# Side-chain changes in a nanobody against a bacterial glutaredoxin

Target, a bacterial glutaredoxin: MLFMKGTPDMPRCGFSAQTVACLRDAGAEFGAMDILPDPRIRQTLSAHSGWPTIPQLFIDGQLVGGCDIVTELHESGQLRELVKAAA

Starting nanobody (numbered sequentially, not by an antibody scheme): QVQLVESGGGSVQAGGSLRLSCAASGYISSIEAIAWFRQAPGKGDERVAVIDSRDGFANYADSVKGRFTISQDNAKNTVYLQMNSLKPEDTALYYCASEKQGPYGGVKRNWGQGTQVTVSS

Predicted structure:
Amino acid sequence: MLFMKGTPDMPRCGFSAQTVACLRDAGAEFGAMDILPDPRIRQTLSAHSGWPTIPQLFIDGQLVGGCDIVTELHESGQLRELVKAAA
Amino acid sequence: QVQLVESGGGSVQAGGSLRLSCAASGYISSIEAIAWFRQAPGKGDERVAVIDSRDGFANYADSVKGRFTISQDNAKNTVYLQMNSLKPEDTALYYCASEKQGPYGGVKRNWGQGTQVTVSS
């Protein structure tokens, strides 16, 4: 599950866009939640995860990271393994 | 490396206000968030507020919600904690930390040295 600014087909920030690109390149099928229409989504997410920035990627209910973490995992080949294992 | 210097602490009567400052220098491009922590005598650390350095989104601990406001001035690389309606239980060493996300909920922090806030009844 990816919490992001905008949607996968219309990202509203560069960090969200880069994260979507990495997930698609890794062959992931993922659900997405746009946090912009309802500010309570980000408020609740930040309180739950303990982290304030967007995007946030969750795999099996566990926070993996945001744009920089997902990009790093993708460049090392680890993101492909993570999304394959979760499928 | 990130260096953080806090200022603005002091003594105030209950019901009063103080504004703390956290000035960042050094490798500030690595900062994703700035948080304020406090340590009261005989207690563990409490993260009272955090601000997203990129877009200014802020979140607060329940103990300070509605009374404290975190804000930033990007031109000065400075984060503020406005503390209103202070109570004696807010007495603590207040310190800021820069935060960068690590994988799986990890957080890399650089800590300031702290500024004392004392609220007398």

All structures, and all gains, losses and neutral effects, are computed estimates rather than measurements.

## Round 1

Gly102→Leu, in the nanobody's CDR3, ranks better than the starting design. Like the glycine, the leucine only grazes target Val64 and Ile69, so the contacts do not explain the gain. This variant becomes the template, the best design so far and the basis for further changes.

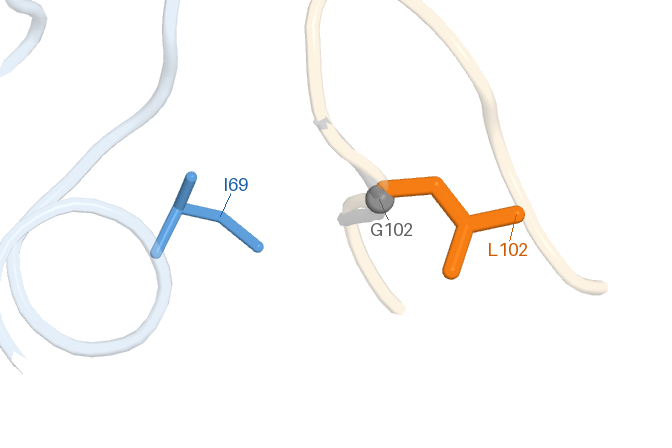
Gly102→Leu near target Ile69, with the old side chain in gray, the new one in orange and target residues in blue. Here and below, any dashes link polar atoms that lie close in one sampled model; the text counts only contacts that most of the models share.

## Round 2

Arg54→Phe and Asp55→Tyr in CDR2, with Gly105→Asn in CDR3, are predicted to be very damaging. The variant has no reliable placement on the target. In the template, Arg54 rests against target Phe15, Gly105 brushes target Leu63, and Asp55 forms salt bridges with target Lys5 and Arg42. Losing that acid is a plausible cause, though it is not tested alone.

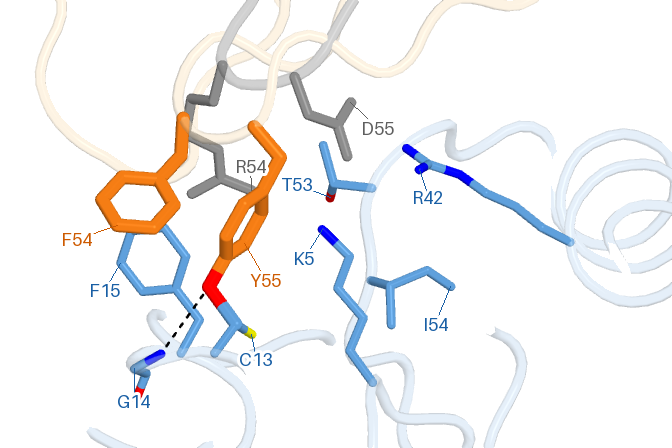
Asp55→Tyr and Arg54→Phe, with target Lys5, Phe15 and Arg42.

## Round 3

With Phe57→Leu and Asn59→Leu in CDR2 and Gln101→Lys in CDR3, predicted binding is sharply reduced. The complex can no longer be modelled with confidence. The template's Phe57 covers target Arg42, Gln43, Ser46 and Pro52, while Asn59 is peripheral. Gln101 lies against target Trp51 and Gly65 and hydrogen-bonds to the Gly66 backbone. Removing the ring or putting a charge beside Trp51 could each be costly.

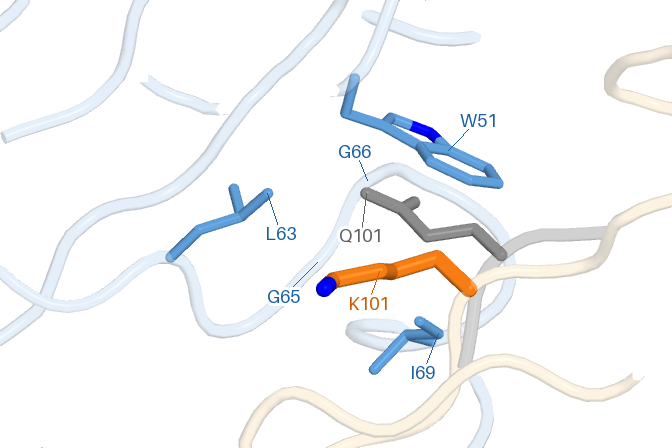
Gln101→Lys, with target Trp51, Gly65 and Gly66.

## Round 4

Glu32→Gln in CDR1, Phe57→Trp in CDR2 and Gln101→Leu in CDR3 are together predicted to be advantageous. Gln32 stays against target Trp51 and replaces a like-charge approach to target Asp68 with a hydrogen bond. Trp57 covers the same residues as the phenylalanine, using a larger ring. Leu101 gives up the hydrogen bond to target Gly66 but adds nonpolar contact with Leu63 and Ile69. Any of these could contribute, and all three enter the template.

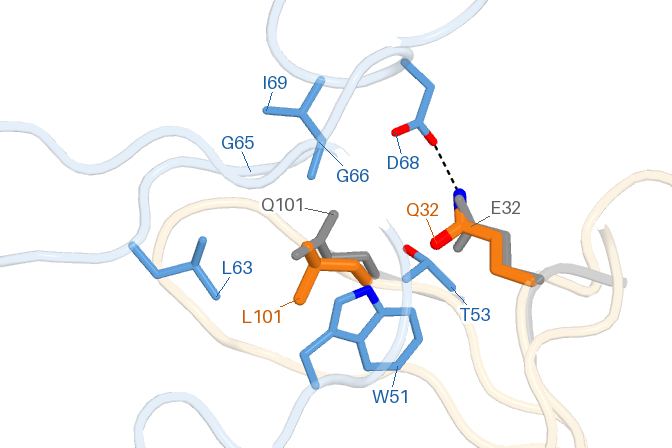
Gln101→Leu and Glu32→Gln, with target Trp51, Leu63, Asp68 and Ile69.

## Round 5

The CDR3 combination Leu101→Phe, Tyr104→Asn and Gly105→Asp ranks far worse. Phe101 keeps the leucine's partners, but neither Asn104 nor Asp105 holds a lasting contact. Tyr104 had lain against target Val64, on a strand, and shared a backbone hydrogen bond with it. The ring may help hold the loop where the two backbones can pair.

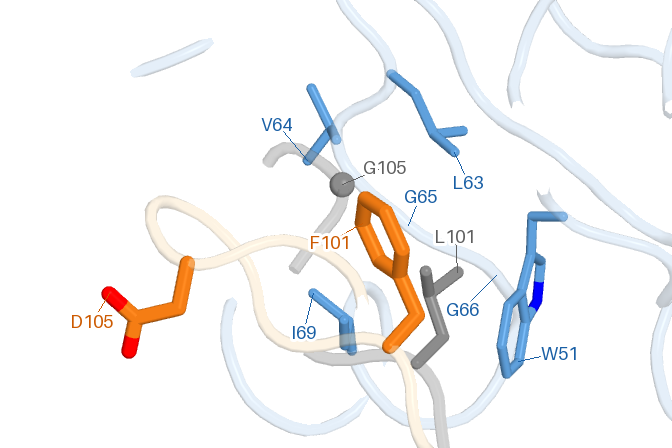
Leu101→Phe and Gly105→Asp, with target Trp51, Leu63 and Val64.

## Round 6

Asp52→Tyr and Asp55→Leu in CDR2, plus Leu102→Arg in CDR3, are predicted to diminish binding greatly. No dependable binding mode emerges. Both aspartates had formed salt bridges with target Arg42, and Asp55 also with target Lys5. Their neutral replacements cannot balance that positive patch, which probably matters more than the faint contacts of Leu102.

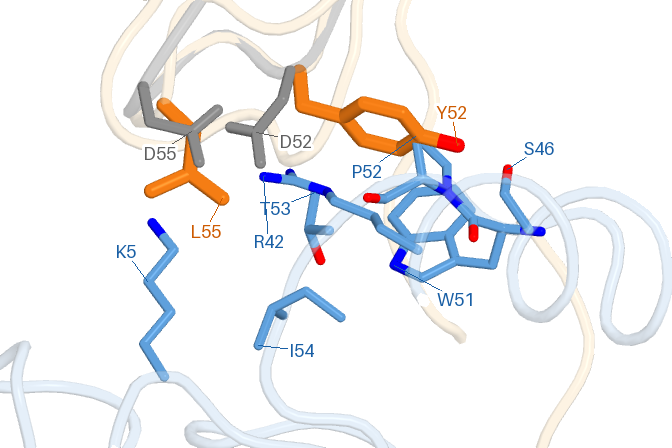
Asp52→Tyr and Asp55→Leu, overlaid on the template's pose, with target Lys5, Arg42 and Thr53.

## Round 7

Asp52→Gly alone, in CDR2, is predicted to be severely damaging. The nanobody's position becomes uncertain even with Asp55 still present. Glycine can supply neither the salt bridge to target Arg42 nor side-chain contact with target Thr53, and it may loosen the loop as well. The template keeps Asp52.

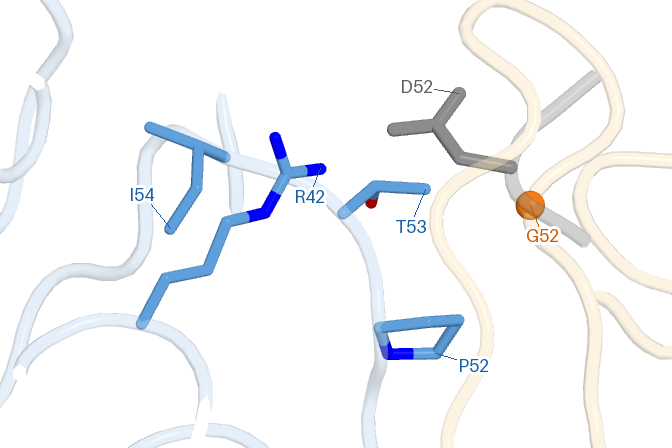
Asp52→Gly, with target Arg42, Pro52 and Thr53.

## Round 8

Predicted binding is much reduced by Leu101→Thr, Leu102→Ile and Gly105→Tyr, all in CDR3. The variant finds no convincing fit. Leu101 had reached target Trp51, Leu63, Gly65 and Ile69, a largely nonpolar surface that the shorter, more polar threonine would probably cover poorly. Positions 102 and 105 had only marginal contacts, but changes there could reshape the loop.

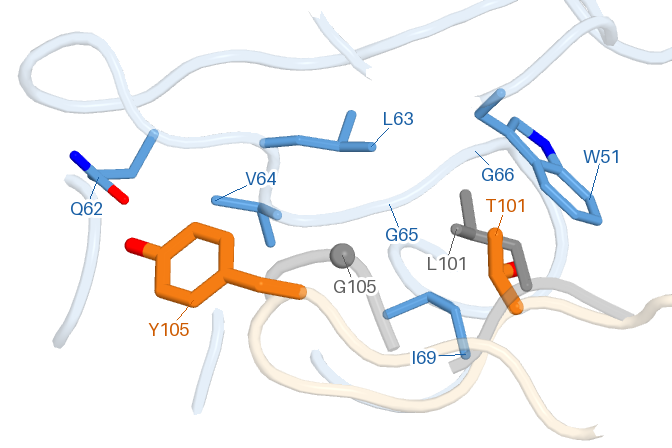
Leu101→Thr and Gly105→Tyr, with target Trp51, Leu63, Gly65 and Ile69.

## Round 9

Leu102→Ile, Tyr104→Ile and Gly105→Ser, in CDR3, rank far worse than the template. Ile102 stays marginal, and Ser105 gains hydrogen bonds to the backbone of target Leu63. Ile104, however, only skims target Leu63 and Val64, and the backbone pairing with Val64 is gone. As in round 5, replacing Tyr104 accompanies the loss of that pairing, although Gly105 also changes both times.

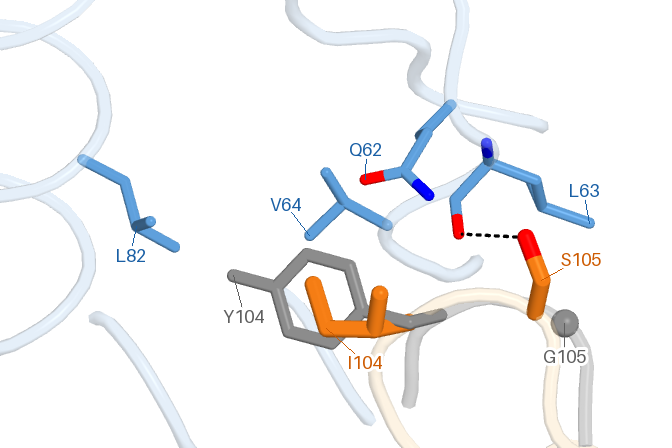
Tyr104→Ile and Gly105→Ser, with target Gln62, Leu63 and Val64.

## Round 10

Gln32→Arg in CDR1, Trp57→Tyr in CDR2 and Lys100→Met in CDR3 are predicted to diminish binding substantially. Arg32 gains a salt bridge to target Asp68, and nanobody Ala33 now meets target Pro52. Tyr57 keeps target Arg42 and hydrogen-bonds to the Gln43 backbone, but no longer covers Ser46 or Pro52. Met100 loses the lysine's slight contact with target Asp68. The lost ring coverage may outweigh the new polar bonds.

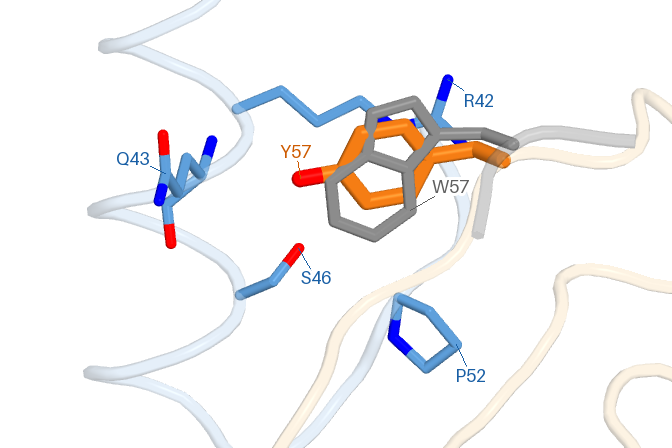
Trp57→Tyr, with target Arg42, Gln43, Ser46 and Pro52.

## Round 11

Arg54→Tyr in CDR2, with Pro103→Leu and Val107→Ile in CDR3, is predicted to boost binding. Tyr54 offers target Phe15 an aromatic partner where the arginine lay, and Ile107 keeps the valine's contact with target Trp51. Leu103 trades the proline's contact with target Ile69 for Val64 and Leu73, while Leu101 also loses Ile69. A better match to these nonpolar surfaces may explain the gain. The template takes all three changes.

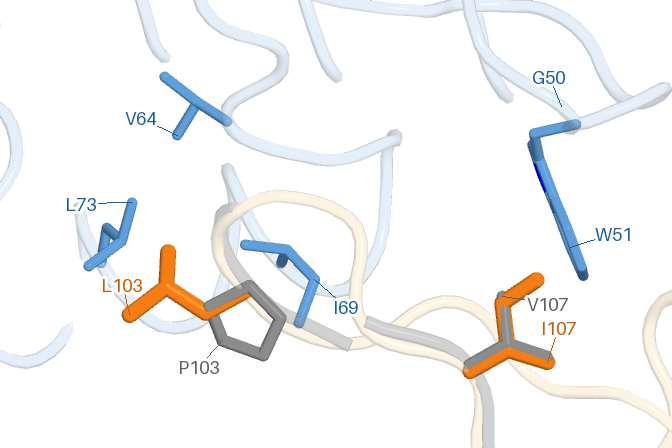
Pro103→Leu and Val107→Ile, with target Trp51, Val64, Ile69 and Leu73.

## Round 12

On its own, the CDR3 change Leu101→Arg ranks far worse. Arginine still reaches target Trp51 and Leu63, but not Gly65. The effect spreads along the loop: Leu103 and Tyr104 both lose target Val64, including the backbone hydrogen bond from Tyr104. A long, charged side chain at this nonpolar site appears to unseat its neighbours.

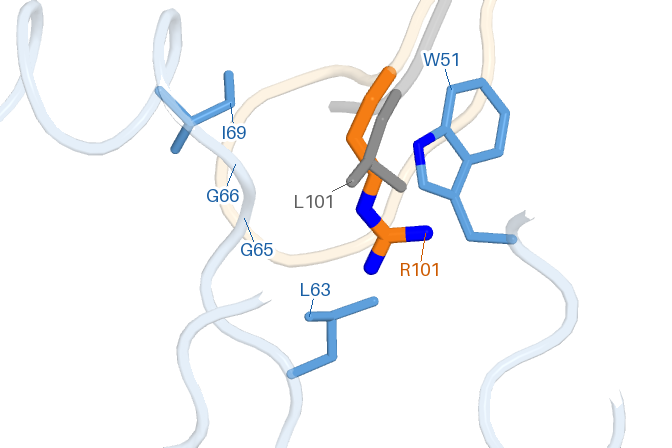
Leu101→Arg, with target Trp51, Leu63 and Gly65.

## Round 13

For Gln32→Leu in CDR1, Tyr54→Arg in CDR2 and Leu101→Gly in CDR3, predicted binding is greatly reduced. Leu32 remains on target Trp51 but cannot hydrogen-bond to Asp68, and Arg54 still meets target Phe15. Gly101 retains only glancing contacts where leucine had covered target Trp51, Leu63 and Gly65. That vacancy is a likely contributor.

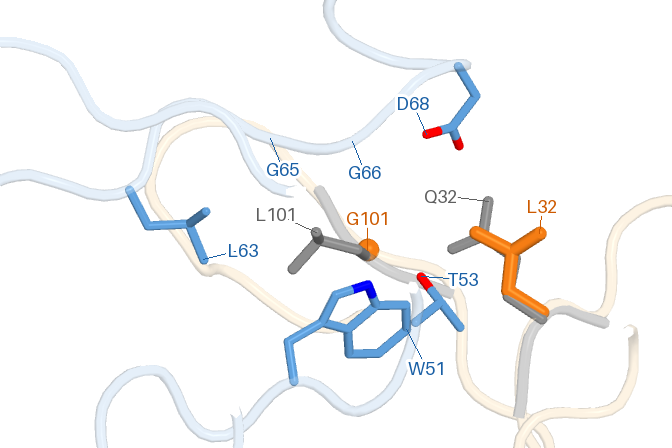
Leu101→Gly and Gln32→Leu, with target Trp51, Leu63, Gly65 and Asp68.

## Round 14

Asn59→Leu in CDR2, with Leu103→Gln and Gly105→Met in CDR3, ranks worse. Several contacts appear: Leu59 with target Ser46 and Ala47, Met105 with target Leu63, and Leu101 with target Ile69. Yet the polar Gln103 sits only loosely by target Val64 and Leu73, and the Tyr104 side chain slips off Val64. The additions do not seem to compensate for this weaker hydrophobic fit.

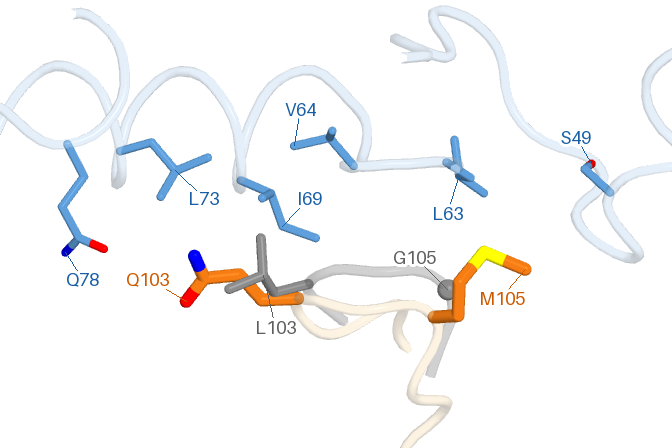
Leu103→Gln and Gly105→Met, with target Leu63, Val64 and Leu73.

## Round 15

Gln32→Asp in CDR1, together with Tyr54→Arg and Trp57→Phe in CDR2, is predicted to be damaging. Asp32 keeps target Trp51 but puts a negative charge beside target Asp68 in place of a hydrogen bond. Arg54 and Phe57 keep their predecessors' partners. Repulsion is the most visible explanation, though the loss of one ring and the shrinking of another may also count.

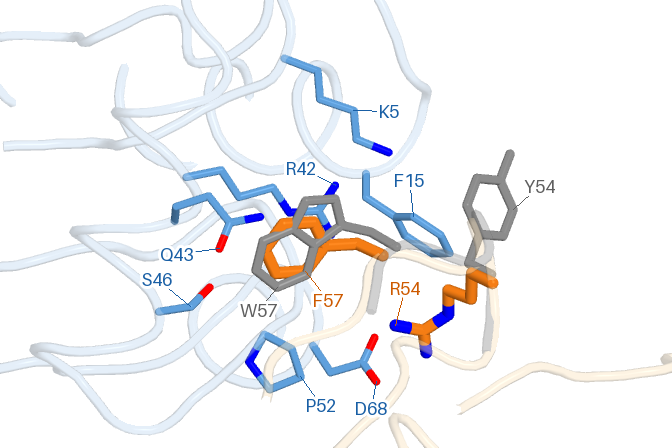
Trp57→Phe and Tyr54→Arg, with target Phe15, Arg42, Gln43, Ser46 and Pro52.

## Round 16

A variant carrying Trp57→Asn in CDR2 and Glu99→Gln and Leu101→Tyr in CDR3 ranks far worse. Its placement on the target is unreliable. Asparagine is probably too small to span target Arg42, Gln43, Ser46 and Pro52 as the tryptophan does. The other changes both alter residues that lie against target Trp51, so the cause remains open.

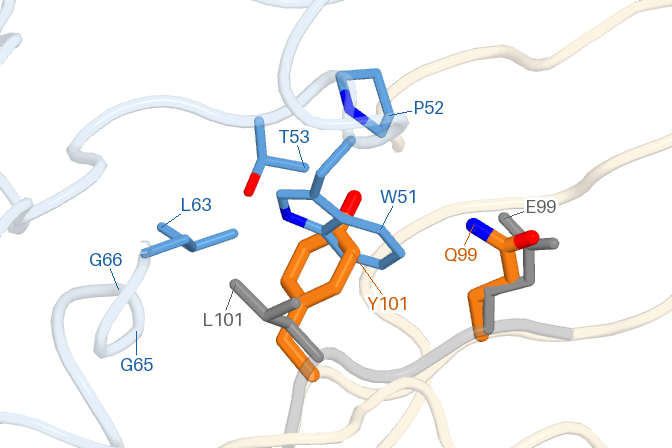
Leu101→Tyr and Glu99→Gln, overlaid on the template's pose, with target Trp51, Leu63 and Gly65.

## Round 17

The single CDR1 change Ala33→Leu is predicted to diminish binding steeply. Alanine only brushes target Trp51 and Pro52, whereas leucine presses against both and Thr53, and nanobody Lys100 gains a salt bridge to target Asp68. But the nanobody's framework Arg47 loses its hydrogen bond to the target Gly50 backbone, its Val50 leaves target Pro52, and its Asp52 leaves target Thr53. The extra bulk seems to wedge this target loop away from its other partners.

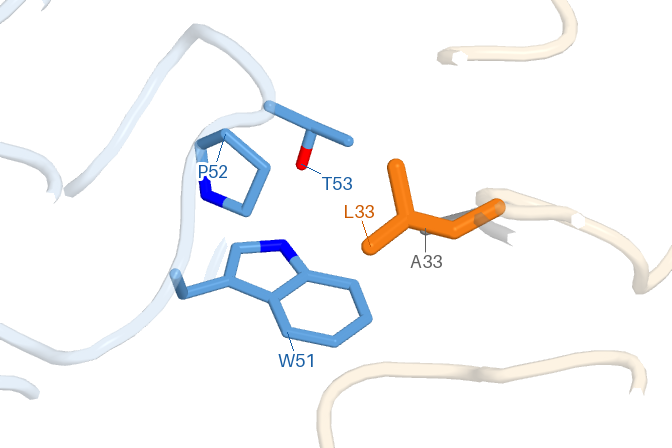
Ala33→Leu, with target Trp51, Pro52 and Thr53.

## Round 18

Asn59→Gln, in CDR2, is predicted to be tolerated, ranking about level with the template. The longer amide hydrogen-bonds to the backbone of target Gln43 and Ala47 and lies against Ser46 and Ala47, where asparagine made only light contact. The new bonds may merely replace bonds to water. The template keeps Asn59.

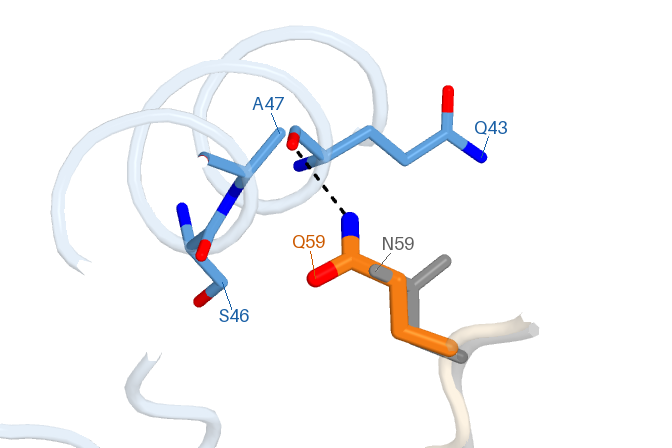
Asn59→Gln, with target Gln43, Ser46 and Ala47.

## The best design and what the target wants

The best design is the template from round 11, which ranks far better than the start and has a confidently modelled interface. It carries Glu32→Gln, Arg54→Tyr, Phe57→Trp, Gln101→Leu, Gly102→Leu, Pro103→Leu and Val107→Ile.

Final nanobody: QVQLVESGGGSVQAGGSLRLSCAASGYISSIQAIAWFRQAPGKGDERVAVIDSYDGWANYADSVKGRFTISQDNAKNTVYLQMNSLKPEDTALYYCASEKLLLYGGIKRNWGQGTQVTVSS

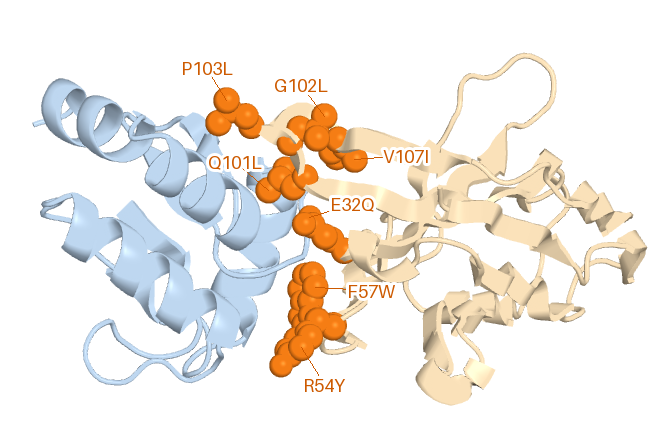
The final complex, with the target in pale blue, the nanobody in pale orange and side chains that differ from the start as orange spheres.

The predictions favor a close fit around the target's Trp51–Pro52 loop. Nanobody Gln32, Glu99, Leu101 and Ile107 surround the tryptophan, while Val50 meets the proline and Arg47 bonds to the target Gly50 backbone. A small Ala33 appears to leave room for this arrangement.

In CDR2, they favor acids at 52 and 55 facing target Arg42 and Lys5, and a broad ring at 57 across target Arg42, Gln43, Ser46 and Pro52. In CDR3, they favor leucines at 101 and 103 on the nonpolar surface around target Leu63, Val64 and Leu73, with Tyr104 pairing its backbone with Val64. Leu102 helps for reasons the contacts do not reveal. Tyr54 beside target Phe15 and a neutral amide at 32 beside target Asp68 also fit, but, like the preferences at 55, 57, 103, 104 and 107, rest on combined changes.

The clearest things to avoid, each predicted from a single change, are stripping the side chain from Asp52, placing arginine at 101 and enlarging Ala33 to leucine. An acid near target Asp68 also looks unfavorable. Added contacts, as at position 59, need not improve predicted binding, and they can be costly when they displace existing ones.